Changing a nanobody against a NIPSNAP family protein

Target, a NIPSNAP family containing protein or one domain of it: MRVFQLRTYTLKTPEAAAQYAEIWYAHITSLKAFHIQTHGVFQPLAHERQVIALVSYPENADVPALGAAYMSSDAFRADMAGFDIAMIEKVEETLLGALPASPLQ

Starting nanobody, numbered sequentially like the target: QVKLEESGGGSVQAGGSLRLSCAASGHIGGINFMGWFRQVPGKEREGVARIMAINDLTWYADSVRDRFTISQDNAKNTVYLQMNSLKLEDTAIYYCTLTHAVGGGTREFHEVWGQGTQVTVSS

Structure prediction before any mutation:
Amino acid sequence: MRVFQLRTYTLKTPEAAAQYAEIWYAHITSLKAFHIQTHGVFQPLAHERQVIALVSYPENADVPALGAAYMSSDAFRADMAGFDIAMIEKVEETLLGALPASPLQ
Amino acid sequence: QVKLEESGGGSVQAGGSLRLSCAASGHIGGINFMGWFRQVPGKEREGVARIMAINDLTWYADSVRDRFTISQDNAKNTVYLQMNSLKLEDTAIYYCTLTHAVGGGTREFHEVWGQGTQVTVSS
């Protein structure tokens, strides 16, 4: 059973949010090497400064350690090239278990 | 509390070089990055360069890219800014910053600022 996580990124400006949303094209692919699946990437219709991603981790994953390994990777560095990381104001992380009726399992 | 100890700076003729250093001490959160902002009196501060501790990911403002290089020595929690081919427009107060994540389930980034170092480029 995979562990899901909802990630909400708040960027300092709408322009930074648009830039970060574009980075997620690359993140979807680079995350796969770490067995992290992306189930969706969204922008709230009423919030111009946010990007929301729903991801999942392998069962029994050490989520903090896996995240650190990904961030240390050459792939992550390539994805983030040219983007000022200081434009990320806040990251909200919620770990989720899929309920039996969930289409995502 | 995190404290920043800055060094370097001073006066140099256009085309010259300077090297800034900034050492951080105290309790530093997990995700962190260091770098410099600069400010010309009467104007807003602008980012110059940043480096992320865990992976050496760097960022540069367009105005300094290819002339400035940021690097780090994580064993000393110290970052360096090598400033080459200095121009009159690089004259400013340079502030070392450390930004680190605090909090549990919601990570908010807190910025710590150094005292500032004057860099003056003359013709």

The site has two parts. The binder's CDR1 and CDR2 cover a largely helical stretch of the target from A68 to A86, while CDR3 runs beside target residues 88 to 93, hydrogen bonding to a strand, backbone to backbone. Nothing here is measured in a lab: structures and outcomes are all computed. Each variant is built on, and compared with, the best design so far.

Variant 1. F33W and F109S replace binder phenylalanines that rest on target I85 and A86, and on I88 and E89, respectively. The call is that predicted binding is sharply down. No reliable pose emerges; tryptophan may crowd one patch, or serine leave the other bare.

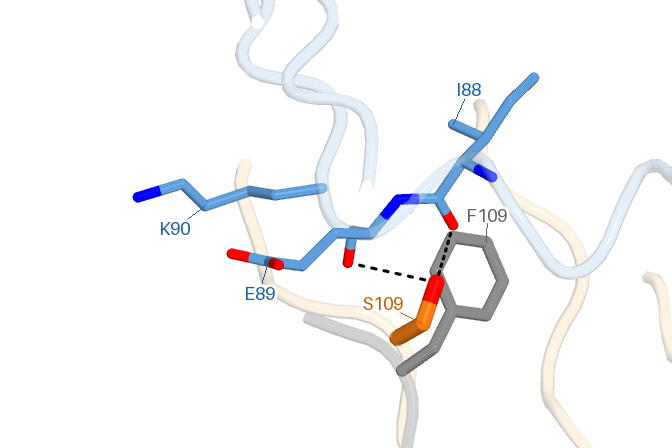
F109S near target I88, E89 and K90, with the old side chain gray, the new orange and target residues blue. Only one of the repeated predictions is pictured each time, with dashes for its possible hydrogen bonds; the text counts only contacts that most of the models share.

Variant 2. T106L changes a CDR3 threonine lying against target K90 and E92. The short version: likely worse binding. The placement becomes uncertain, but a small polar residue plausibly suits these charged neighbors better than leucine.

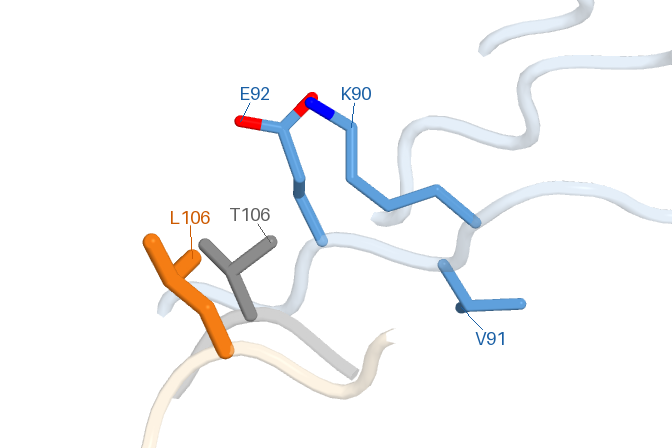
T106L beside target K90, V91 and E92.

Variant 3. R50Q, I54L and E108A alter the binder's salt bridge to target D84 and its contacts with A68 and K90, respectively. With these introduced, the nanobody is predicted to become a much weaker binder. It has no dependable pose. Losing the salt bridge is one suspect, but the changes cannot be separated.

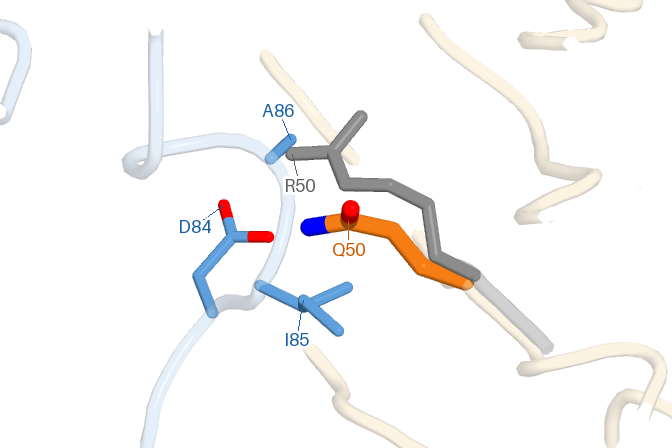
R50Q, overlaid on the earlier pose, with target D84, I85 and A86.

Variant 4. L57W, W59H and T106K come together. Binder L57 touches target R77 and M80, W59 covers G82 to D84, and T106 meets K90 and E92. As long as all three are included, the binder is expected to fall far short of the best design so far. With no trustworthy arrangement to inspect, the cause stays open.

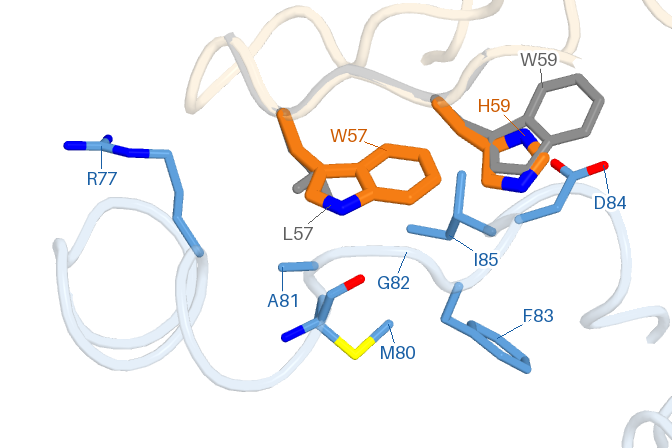
L57W and W59H, overlaid on the earlier pose, along target R77 and M80 to I85.

Variant 5. F33Y adds a hydroxyl to the ring over target I85 and A86. R107L replaces an arginine that bonds to the V91 backbone and pairs with E93, but also sits near the target's positive R7. Here, predicted binding is up, and both changes carry forward. Y33 keeps the old contacts, while L107 keeps the backbone bond and nestles against V91. Trading a conflicted charge for hydrophobic contact may help, though neither change is isolated.

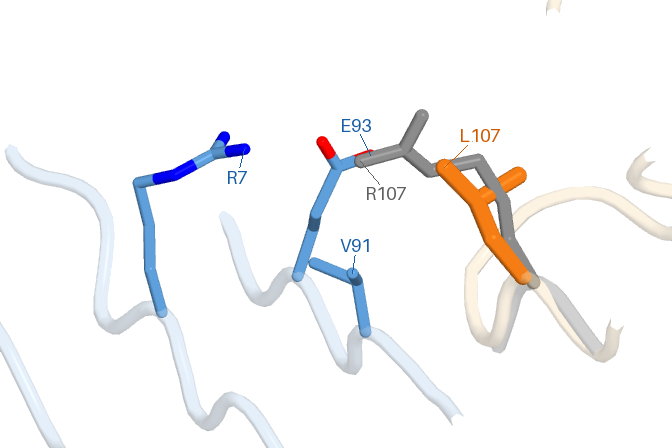
R107L among target R7, V91 and E93.

Variant 6. R50H alone replaces the arginine that pairs with target D84 and leans on A86. In short, binding is likely worse. Histidine still touches A86 but offers D84 only a hydrogen bond. Binder W59 and F109 gain contacts without making up the difference, which suggests that the charge pair matters.

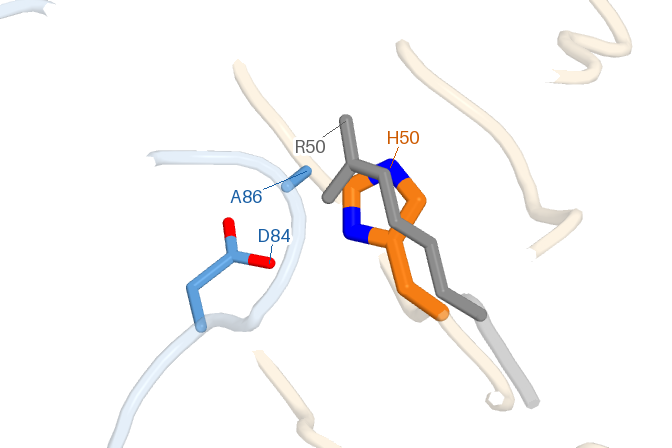
R50H with target D84 and A86.

Variant 7. Y33F and L107R restore the original residues facing target I85, A86 and V91, while M52F replaces a methionine touching I85. The result is a far weaker binder in the prediction, with no settled pose. This is the starting sequence plus M52F, so a rigid ring at 52 may fit poorly, on top of undoing the earlier gain.

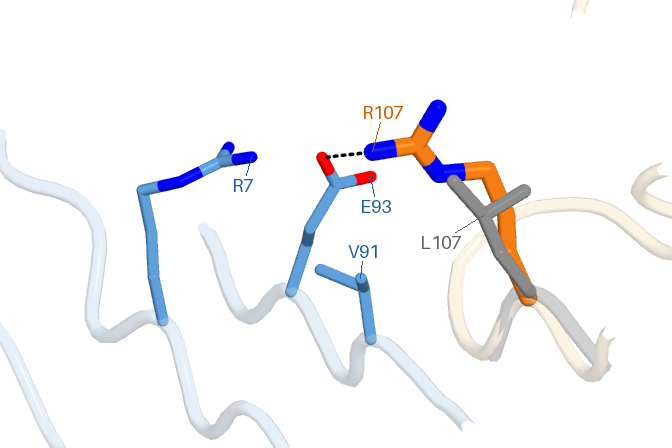
L107R near target R7, V91 and E93.

Variant 8. L57D and L107A replace leucines that contact target M80 and V91, respectively. With both included, the binder should badly trail the best design so far. Its position is unresolved. Each change takes away a hydrophobic partner, and aspartate also puts a charge beside methionine, so either could be responsible.

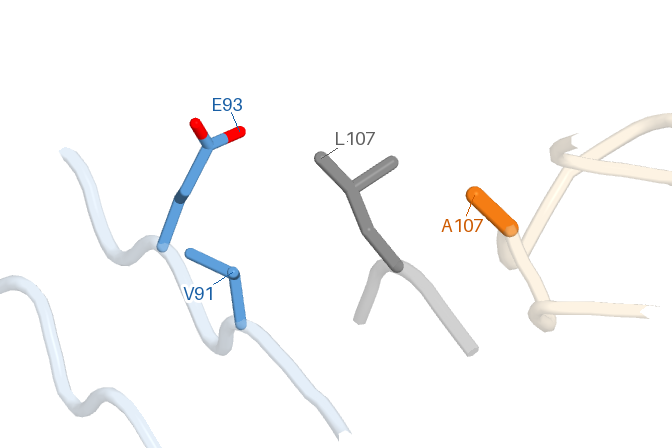
L107A, overlaid on the earlier pose, with target V91 and E93.

Variant 9. N55S shortens a CDR2 asparagine whose side chain hydrogen bonds to the backbone of target M71, and whose own backbone bonds to R77. The call: computed binding is strongly up, and S55 stays. Serine gives up the M71 bond, keeps the R77 bond and settles against F76, while binder I54 now reaches S72. The smaller residue probably lets the loop sit closer to the helices.

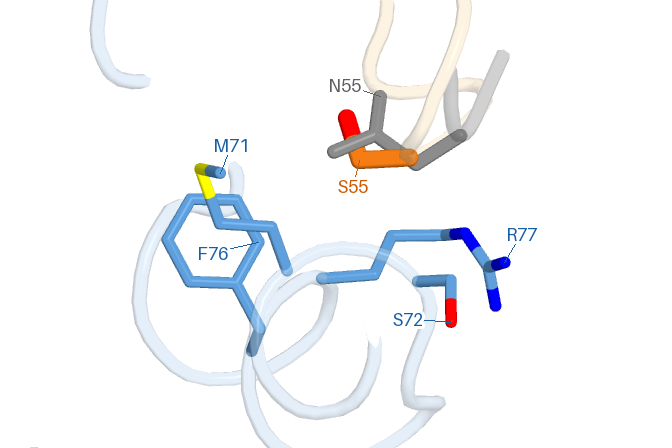
N55S among target M71, S72, F76 and R77.

Variant 10. I54V trims the side chain spanning target A68, M71 and S72, and S55A removes the hydroxyl from the residue meeting F76 and R77. The short version is likely much worse binding. A55 retains serine's contacts and binder M52 picks up M71, but V54 loses A68 and only grazes M71 and S72. That points toward valine's shorter reach, although the missing hydroxyl could also count.

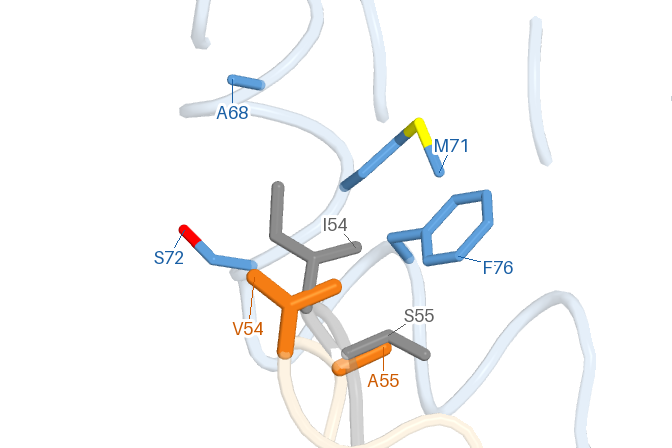
S55A and I54V against target A68, M71, S72 and F76.

Variant 11. E108R reverses the charge of the binder residue lying along target K90. Once it is introduced, the nanobody becomes a much weaker binder by prediction. No firm pose is found. Repulsion from the lysine is a tempting explanation, but this result speaks only for the present sequence background.

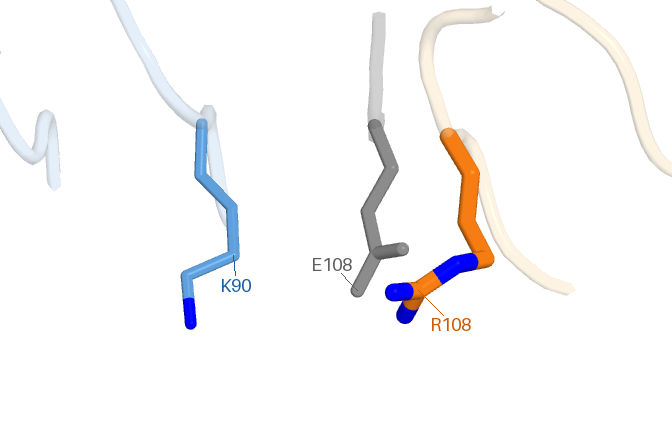
E108R, overlaid on the earlier pose, beside target K90.

Variant 12. S55N, D56N and F109N install asparagines. Binder S55 meets target F76 and R77, D56 brushes R77, and F109 lightly touches I88 to V91. Carrying these, the binder is expected to lag far behind the best design so far, and its docking is uncertain. Reversing the helpful N55S probably contributes, with the other changes' share unknown.

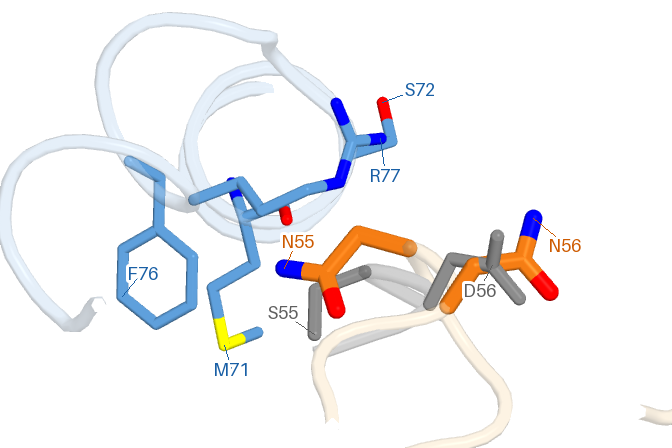
S55N and D56N, overlaid on the earlier pose, near target M71, S72, F76 and R77.

Variant 13. L57G removes the side chain resting on target M80. Predicted binding is steeply down, and no credible pose remains. This single change suggests that leucine matters, either by covering the methionine or by keeping CDR2 less flexible than glycine would.

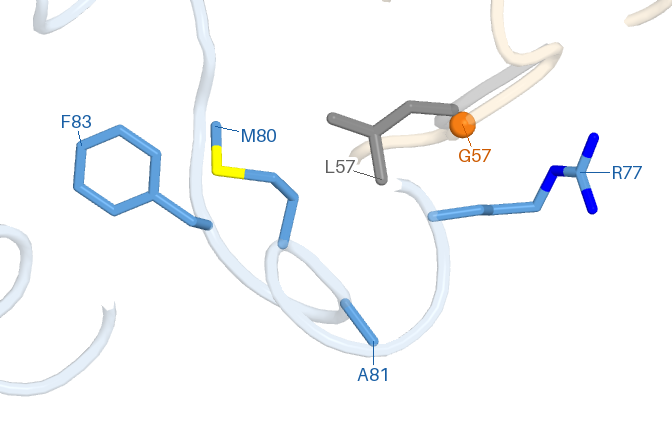
L57G, overlaid on the earlier pose, with target R77, M80, A81 and F83.

Variant 14. Y33F removes the hydroxyl over target I85 and A86, G104T changes a CDR3 glycine with no lasting target contact, and E108R again reverses the charge beside K90. In brief, binding is likely better, and all three are kept. F33 holds the same contacts, T104 stays off the target, and R108 lies against K90 despite the like charge. Binder M52 gains F76, and F109 gains I88. The contacts do not explain why R108 is now tolerated; threonine may steady the loop, but it is never tested alone.

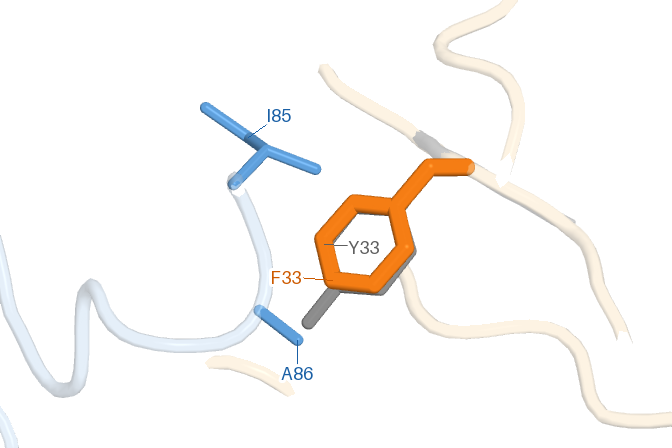
Y33F over target I85 and A86.

Variant 15. I31D, L107F and R108Y replace binder residues touching target M71, V91 and K90, respectively. Together they yield a far weaker predicted binder. D31 hardly reaches M71, F107 keeps the backbone bond but shifts its side-chain contact from V91 to E93, and Y108 stays on K90. Binder M52 also loses F76, and F109 loses E89. Poorer hydrophobic fit seems to outweigh any relief of charge repulsion.

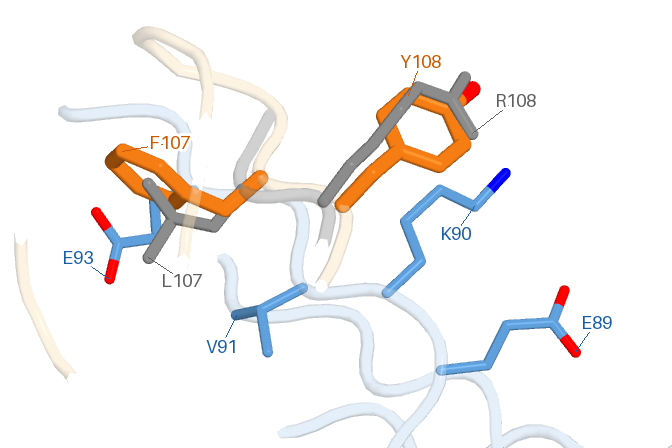
L107F and R108Y along target E89, K90, V91 and E93.

Variant 16. R50N changes the partner of target D84 and A86, and I54V again shortens the residue over A68, M71 and S72. With this pair, the binder is predicted to underperform the best design so far by a wide margin. N50 only hydrogen bonds to D84 and leaves A86, V54 retains just M71, and CDR3 contacts shuffle. Both changes echo earlier losses, so both may contribute.

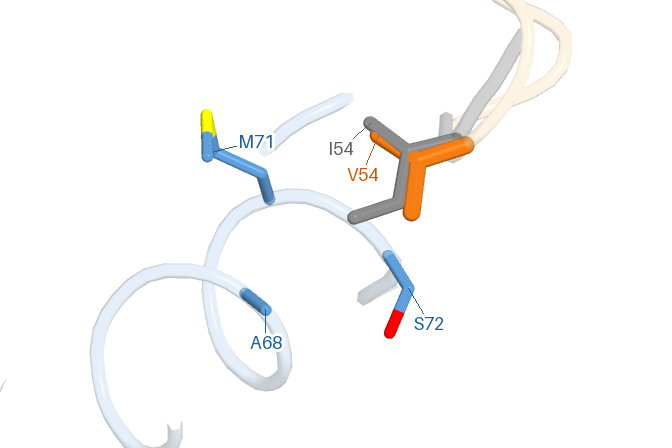
I54V with target A68, M71 and S72.

The best design overall is variant 14, which carries N55S, G104T, R107L and E108R relative to the start. Its interface is confidently modelled, and its predicted binding is far better than the starting design's.

Final sequence: QVKLEESGGGSVQAGGSLRLSCAASGHIGGINFMGWFRQVPGKEREGVARIMAISDLTWYADSVRDRFTISQDNAKNTVYLQMNSLKLEDTAIYYCTLTHAVGTGTLRFHEVWGQGTQVTVSS

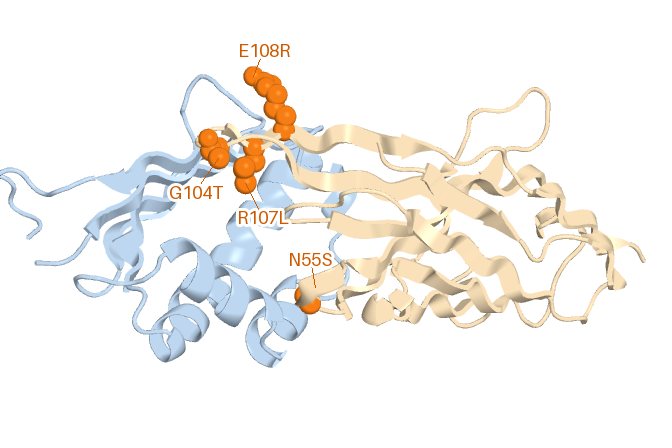
The final complex, target pale blue and binder pale orange, with side chains that differ from the start as orange spheres.

On the helical side of this target, the predictions favor a close hydrophobic fit beside a charge pair. The firmest evidence, from single changes, supports binder R50 against target D84, a small serine at 55 against F76, and leucine at 57 over M80. Combined changes suggest keeping I31 on M71, I54 across A68 to S72, M52 between F76 and I85, phenylalanine or tyrosine at 33 over I85 and A86, and W59 by D84.

Along the strand, the predictions favor backbone pairing from binder 105 and 107 to target E93 and V91, with a small polar T106, an aliphatic L107 and an aromatic F109 over I88 and E89. They argue against neutralizing R50, shortening I54, putting leucine at 106, or giving hydrophobic positions to glycine or aspartate. Arginine at 108 is favored only in company with F33 and T104, so it should not be copied alone.